# A nanobody against a GreA/GreB C-terminal domain

Target, a transcription elongation factor GreA/GreB C-terminal domain-containing protein from Candidatus Wildermuthbacteria: MEKVDNYTQNQSPVVDIGVKIEIEVNGEPQIWEIVGPGKSDILNGKISCTAPLIQCLLGRKRGEVVDSRIVGRSIKVTIRDILFSSGNMD

Starting nanobody (VHH): QVQLVESGGGLVQAGGSLRLSCAASGSPKHPFFHGWYRQAPGKERELVAAIDSIELILYYADSVKGRFTISRDNAKNTVYLQMNSLKPEDTAVYYCAASASPGGGGYWGQGTQVTVSS

This is the structural model for those sequences.
Amino acid sequence: MEKVDNYTQNQSPVVDIGVKIEIEVNGEPQIWEIVGPGKSDILNGKISCTAPLIQCLLGRKRGEVVDSRIVGRSIKVTIRDILFSSGNMD
Amino acid sequence: QVQLVESGGGLVQAGGSLRLSCAASGSPKHPFFHGWYRQAPGKERELVAAIDSIELILYYADSVKGRFTISRDNAKNTVYLQMNSLKPEDTAVYYCAASASPGGGGYWGQGTQVTVSS
Repeated sequence: MEKVDNYTQNQSPVVDIGVKIEIEVNGEPQIWEIVGPGKSDILNGKISCTAPLIQCLLGRKRGEVVDSRIVGRSIKVTIRDILFSSGNMD
Repeated sequence: QVQLVESGGGLVQAGGSLRLSCAASGSPKHPFFHGWYRQAPGKERELVAAIDSIELILYYADSVKGRFTISRDNAKNTVYLQMNSLKPEDTAVYYCAASASPGGGGYWGQGTQVTVSS
């Protein structure tokens, strides 16, 4: 028996370095691993916490909907899921 | 099938400017995520700048901030890298990359050489 269900799952992750997020940006699905400054790699699905898209999401939780304006464009971001990344020790 | 064709590389003196273009041929109607990568001799390939399908600028490397600008023209299916105030350390092969989704793999151009001389 693992006491994990109630205790661990009440600590829902927030958007931050070391998580993988599943989001929709204006309805388009995007999956990102959030990494530290200077470590973005788009084709490997890694995005810096300093990116404008991520900056508007920091600290938010699964299920939140964020409306923002970035570089003159209105975006709506739905946070579908937040998972701890296997590489979150970096 | 999508092909990426880079152009605009060449030899330029330090302090000069170049504008790289990356045209997608066989183009889907769906806008891609784009990155410009570069690889200098003896170094690992690095992401220099990135832009998403809706023109959000996703990334600039610290070494190019304030000097390089990524942009796109979706009507032409073309992405640009405006490189100003070039330095010898910017010498590299520059690769355009594109993907329909982050982390989903994608397409690479063949690369274009940029050489910055003193």

The site on the target spans the strands bearing Q30 and W32, the loop from S40 to N44, and a stretch containing I70, R73 and I75. The nanobody meets it with all three CDRs and part of its framework. Numbering is sequential along each chain and follows no antibody scheme.

All structures here are modeled, and all binding outcomes are predicted from them, not measured. Each trial modifies the running best, initially the starting nanobody, and is compared with it.

## CDR1 and CDR2 against the Q30–W32 strand

Trial 1 is L58I+Y59K in CDR2, where L58 rests on target W32 and Y59 on target S40. Under this pair, predicted binding is worse. The variant has no reliable docked position, so neither the reshaped aliphatic side chain nor the swap of a ring for a charge can be singled out.

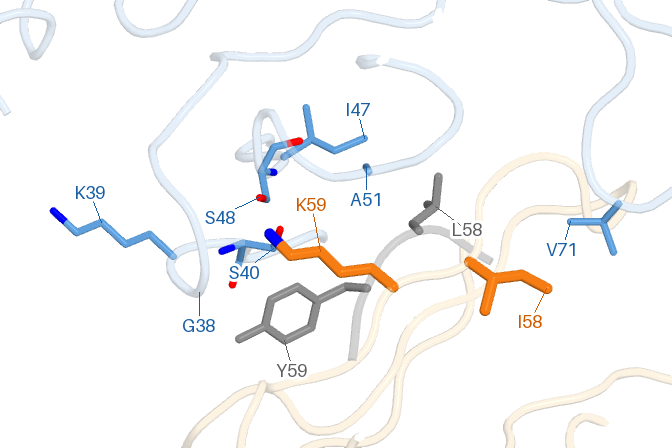
L58I+Y59K laid onto the earlier design's pose near target S40, I47 and V71, with old side chains gray, new ones orange and target residues blue. Each close-up shows one of several predicted models, with close polar atoms joined by dashes; the description keeps to bonds found in a majority of the models.

Trial 2 is F33I+I54P. In CDR1, F33 lies against target Q30 and W32, while the backbone of CDR2's I54 hydrogen-bonds to target R73. The expected effect on affinity is detrimental, and the pose becomes uncertain. Proline constrains the backbone and could disturb that bond, though losing the aromatic ring may also matter.

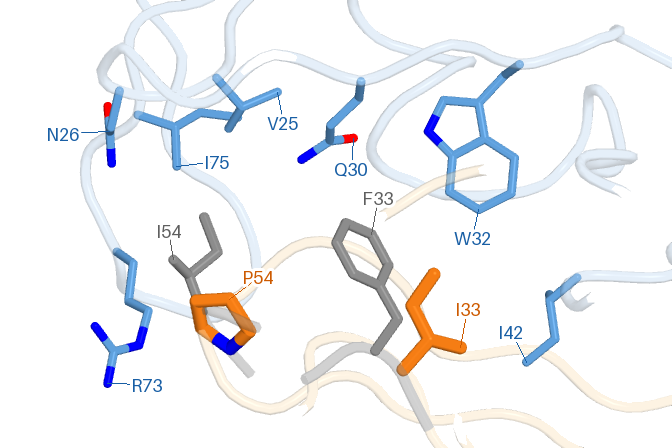
F33I+I54P with target Q30, W32, I42 and R73.

Trial 3 is D52L, at a CDR2 aspartate that only grazes target Q30. Checked in silico, it looks like a downgrade. No dependable pose emerges, but leucine may be a poor neighbor for the glutamine's polar amide.

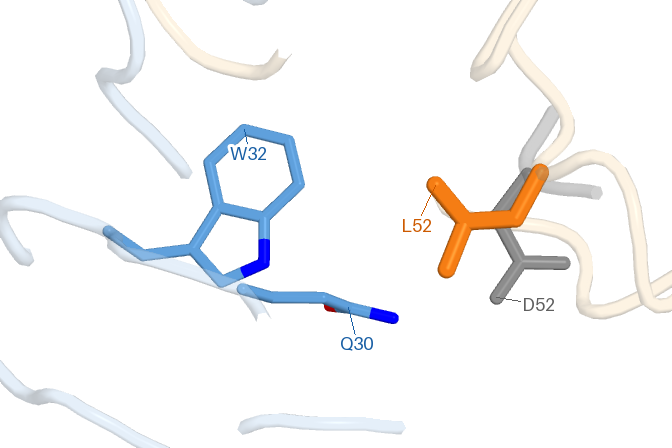
D52L with target Q30 and W32.

## The I42–L43 loop and nearby Q30

Trial 4 is F33N+S99K. Binder F33 sits on target Q30 and W32, and S99 in CDR3 just reaches target L43. Set against the running best, the variant is predicted to be superior, and both substitutions are carried forward. N33 now packs against target I42, and K99 against target L43. The pair plausibly improves the grip on this loop, with lysine's long hydrocarbon stem covering more of the leucine, but their shares cannot be separated.

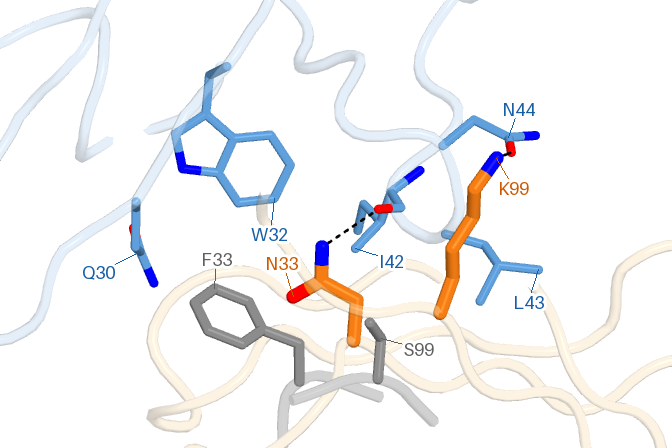
F33N+S99K with target Q30, W32, I42, L43 and N44.

Trial 5 is S53D in CDR2, where the serine hydrogen-bonds to target Q30. The variant is predicted to be a weaker binder, and its placement is unresolved. A negative charge between binder D52 and target E28 may be unwelcome where a small neutral hydroxyl fits.

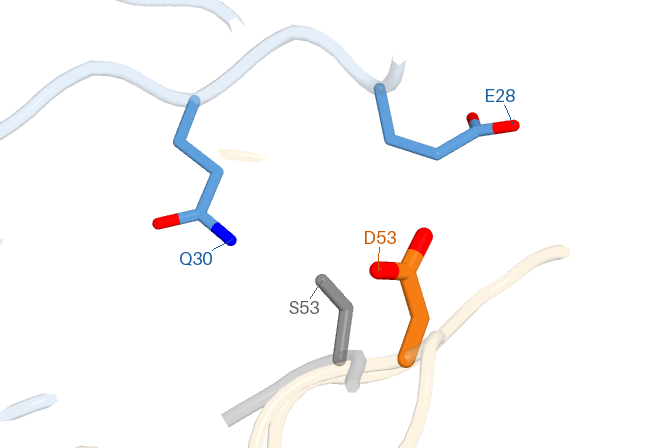
S53D with target E28 and Q30.

Trial 6 is D52G+A97Y. In the running best, D52 hydrogen-bonds to target Q30, and CDR3's A97 touches target L43. Under these substitutions, computed binding is worse, with no trustworthy pose. Glycine removes the bonding side chain and tyrosine may crowd the loop, so either could be responsible.

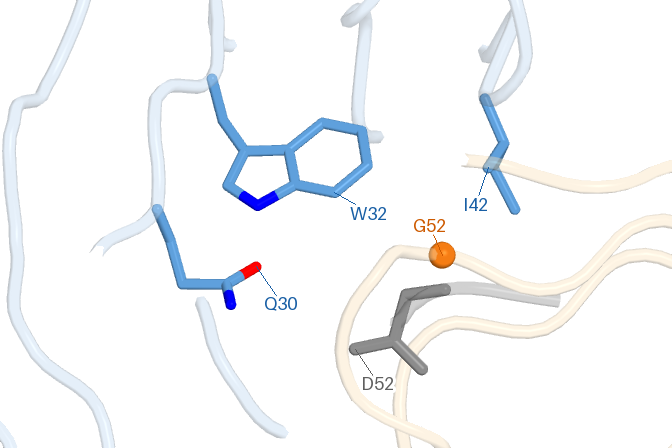
D52G with target Q30, W32 and I42.

Trial 7 is D52E, lengthening the acid that bonds to target Q30. The predicted effect on affinity is detrimental. E52 keeps the bond and also packs on Q30, and binder N33 gains contact with target W32, so the contacts do not explain the loss. With leucine also disfavored, the position may need aspartate's short reach as well as its polarity.

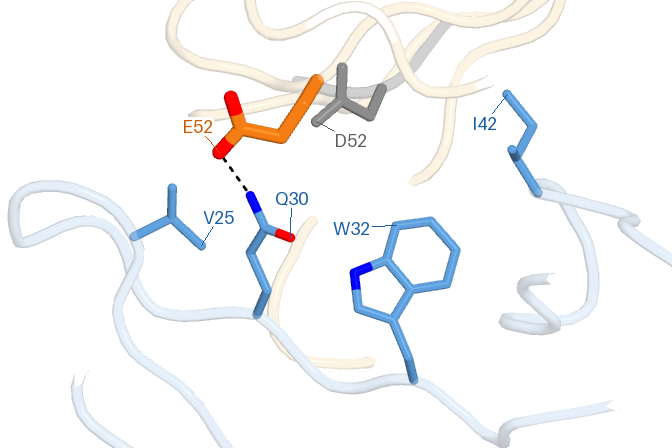
D52E with target V25, Q30, W32 and I42.

Trial 8 is A98W, at a CDR3 alanine on the fringe of target L43. In silico, this looks like a step down. Tryptophan still only brushes L43. Binder N33 picks up target W32, but binder I54 loses target V25 and binder L56 loses target I75. The added bulk seems to unsettle CDR2 while gaining little locally.

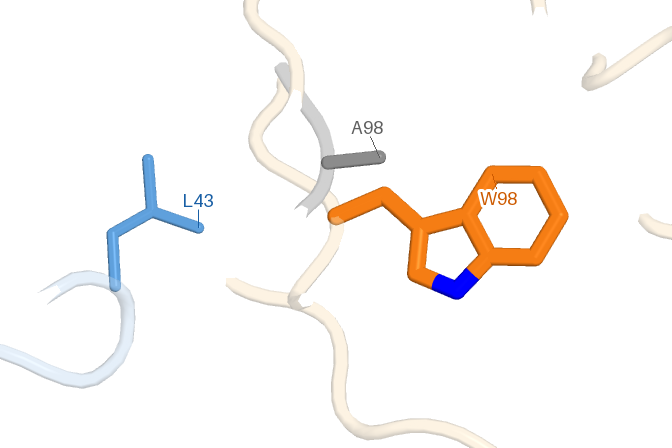
A98W with target L43.

## CDR2 from I42 to R73

Trial 9 is L58T, at a leucine that now makes only glancing contact with target I42. Against the running best, predicted binding is far superior, and T58 is kept. Threonine touches I42 just as lightly, while binder P31 gains packing on target E28. These contacts hardly account for so large a gain; a smaller, more polar residue may help CDR2 settle.

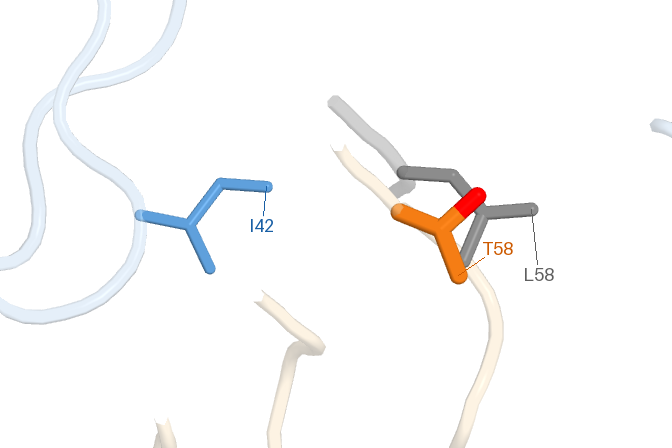
L58T with target I42.

Trial 10 is E55G. Binder E55, salt-bridged to target R73 in the starting design, now bonds to it through the backbone. The variant is predicted to be a stronger binder and becomes the running best. G55 retains the backbone bond, and binder L56 gains contact with R73. The acid appears dispensable, and glycine's conformational freedom may ease the turn at the loop tip.

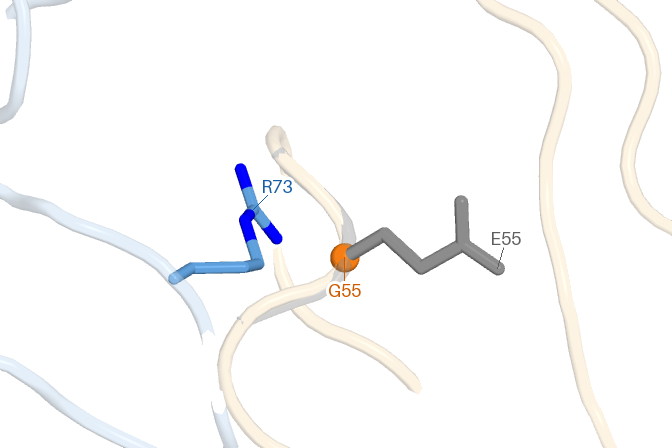
E55G with target R73.

Trial 11 is I54V+G106Y. Binder I54 packs on target V25 and E28 and bonds to R73 through its backbone, while G106 in CDR3 has no consistent contact. Under this pair, predicted binding is essentially unaffected, so the running best stands. V54 keeps the same partners. Y106 reaches target L43, but binder N33 and Y37 lose it, which suggests one contact simply replaces others.

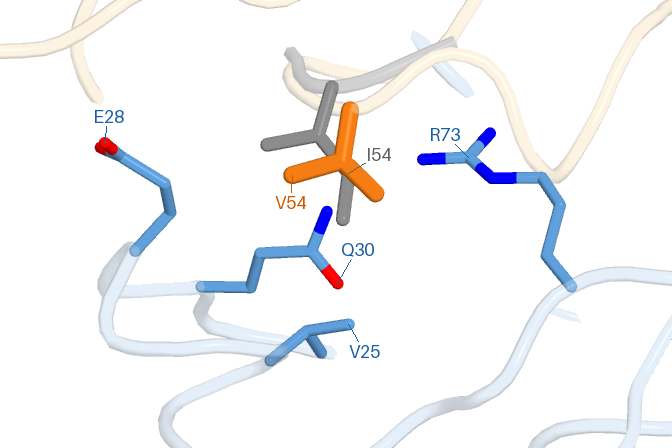
I54V with target V25, E28, Q30 and R73.

Trial 12 is P31I+G55V. CDR1's P31 rests on target E28, and the G55 backbone bonds to target R73. The expected effect on affinity is strongly detrimental. The pose shifts, leaving the new isoleucine without a steady partner and putting V55 against target Q30, W32, I47 and L53. Binder H30 loses target E28 and P29, and binder D52 loses its bond to Q30. Either substitution could have reshaped its loop, and the new packing apparently fails to compensate.

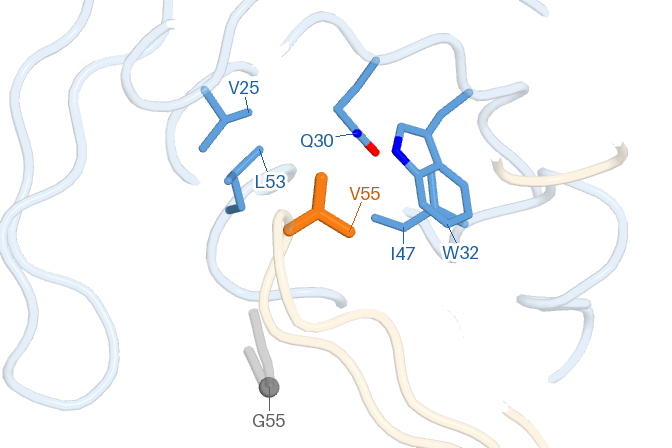
G55V with target V25, Q30, W32, I47 and L53, the old binder laid onto the new pose.

## The hydrophobic patch around L53 and its rim

Trial 13 is I57V+G106Y. CDR2's I57 contacts target W32, I42, I47 and L53, whereas G106 has no regular partner. Checked in silico, it looks like a wash and is not kept. V57 holds only I42 and I47, and Y106 again takes over L43 from binder N33 and Y37. Binder P102 moves from target I31 to N44. Position 57 seems to tolerate a little trimming.

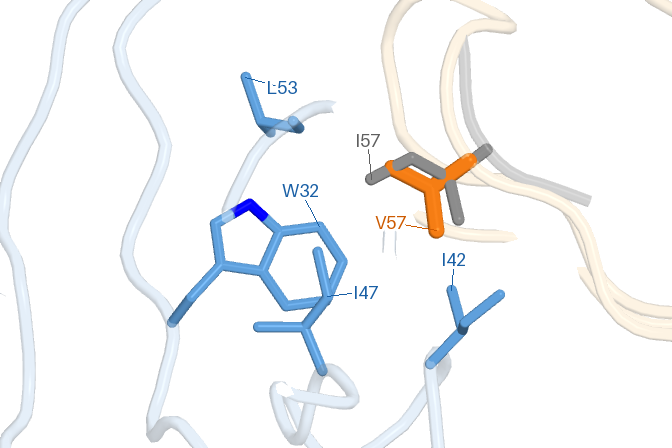
I57V with target W32, I42, I47 and L53.

Trial 14 is L56V, at the CDR2 leucine nestled against target L53, I70, R73 and I75. Compared with the running best, modeled binding is far inferior. Valine retains R73 and I75 but no longer reaches L53 or I70. Hydrophobicity alone appears insufficient without leucine's length.

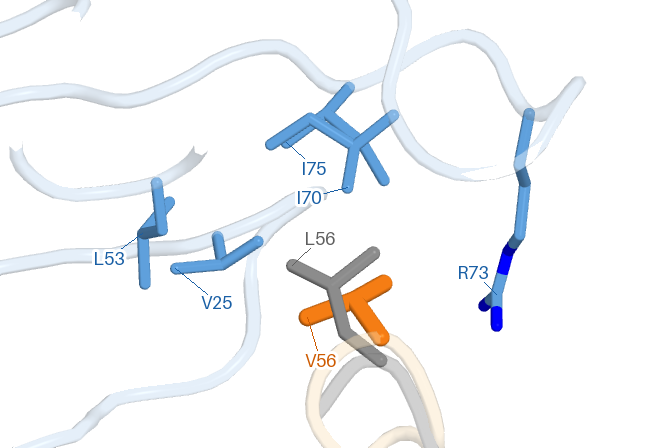
L56V with target L53, I70, R73 and I75.

Trial 15 is H30R+N33I, both in CDR1. H30 hydrogen-bonds to target E28 and packs on P29; N33 bonds to the backbone of target I42 and packs on I42 and L43. The variant is predicted to be a much weaker binder. R30 forms a salt bridge with E28, while I33 keeps the packing but cannot make the hydrogen bond. Binder F32 and L47 gain contacts, and binder P31, L56 and P102 lose some. The missing bond is a plausible cause, though arginine may contribute.

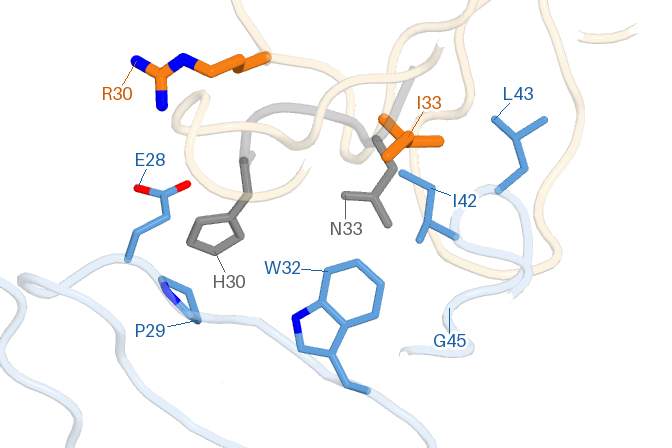
H30R+N33I with target E28, P29, I42 and L43.

Trial 16 is I54V alone, at the isoleucine that touches target V25 and E28 and bonds to R73. Under I54V, computed binding is about the same, and isoleucine stays. Valine gives up V25 but keeps E28 and the backbone bond, suggesting that the extra methyl group adds little.

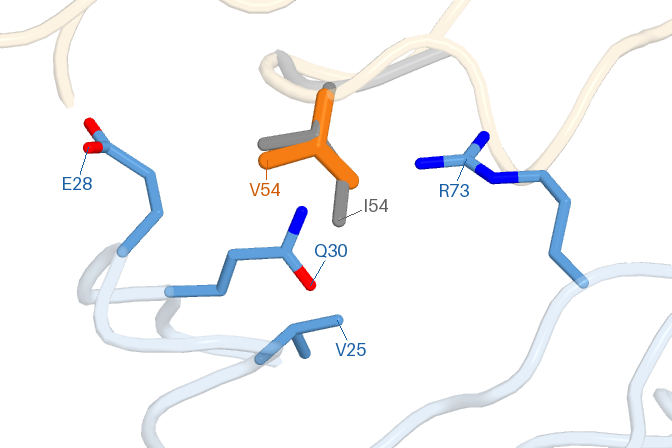
I54V with target V25, E28, Q30 and R73.

Trial 17 is N33W+I57F. Binder N33 holds the target's I42–L43 loop, and I57 sits among target W32, I42, I47 and L53. The predicted effect on affinity is severely detrimental, and the model finds no convincing pose. Either ring could overfill its space, and tryptophan also removes the asparagine amide that bonds to I42.

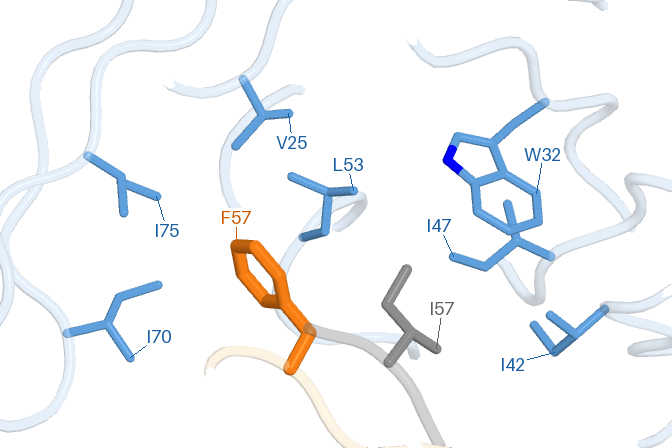
I57F with target W32, I42, I47, L53 and I70.

Trial 18 is I57V+P102G. Binder I57 has the same hydrophobic partners, and P102 in CDR3 leans on target I31. In silico, this looks like an upgrade, and both substitutions are carried forward. V57 packs on I42 and I47, G102 only skims I31, and binder S101 gains a hydrogen bond to the I31 backbone. Glycine may free CDR3 to make that bond. The neutral result of trial 13 points the same way, but P102G is never tested alone.

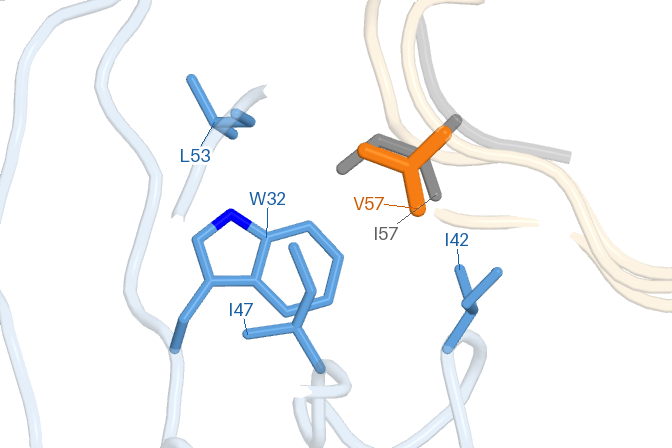
I57V with target W32, I42, I47 and L53.

Trial 19 is L56H, where the leucine packs on target L53, I70 and I75. Set against the running best, its predicted binding is far inferior. Histidine makes only faint contact with target V25, N26, R73 and I75, and binder I54 loses its backbone bond to R73. A flat, polar ring probably cannot fill this aliphatic patch, loosening the neighboring backbone too.

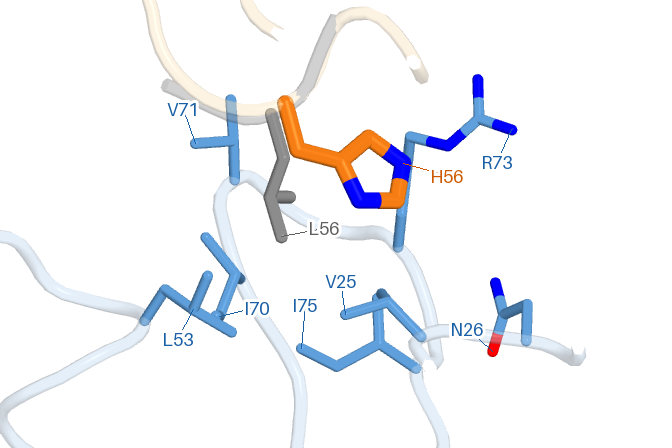
L56H with target V25, N26, L53, I70, R73 and I75.

## The resulting design and the target's preferences

The best design overall comes from trial 18 and carries F33N+E55G+I57V+L58T+S99K+P102G. It is predicted to bind far better than the starting nanobody, with a confidently modeled interface.

Its sequence: QVQLVESGGGLVQAGGSLRLSCAASGSPKHPFNHGWYRQAPGKERELVAAIDSIGLVTYYADSVKGRFTISRDNAKNTVYLQMNSLKPEDTAVYYCAAKASGGGGGYWGQGTQVTVSS

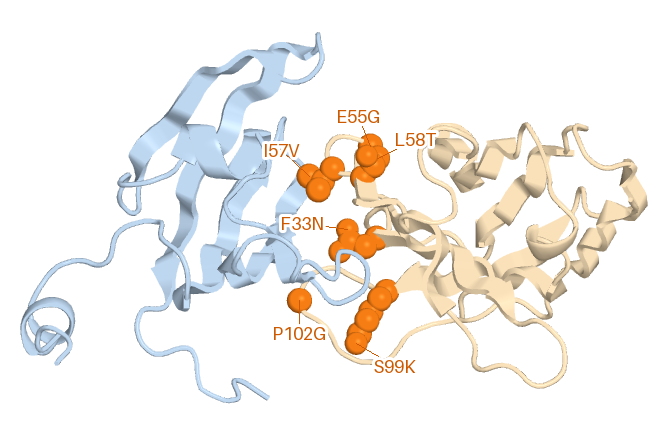
The final complex, with the target pale blue, the binder pale orange and side chains that differ from the start as orange spheres.

The predictions favor a CDR2 that fits the target's hydrophobic patch closely. Binder position 56 prefers leucine against target L53, I70 and I75, with shorter or polar replacements faring far worse. Position 57 accepts valine or isoleucine against target I42 and I47, as does position 54 beside target E28. Target R73 is held by the backbone of binder residues 54 and 55, with glycine favored at 55. Threonine is strongly preferred to leucine at binder position 58, for reasons the contacts leave open.

Around that core, the models favor compact polar side chains: binder D52 and S53 for target Q30, and binder N33 for the backbone of target I42. Binder H30 and P31 cover target E28, while binder Y37, A97 and K99 pack around target L43, with K99 also bonding to target N44. Binder S101, next to G102, bonds to the backbone of target I31.

The predictions argue against lengthening D52 or making it hydrophobic, placing an acid at binder position 53, and adding bulk at 98. Large rings at binder positions 33, 57 and 97, proline at 54 and valine at 55 also merit caution, though each is seen only alongside another substitution. New contacts alone are a poor guide, since they can come at the expense of those already holding the nanobody in place.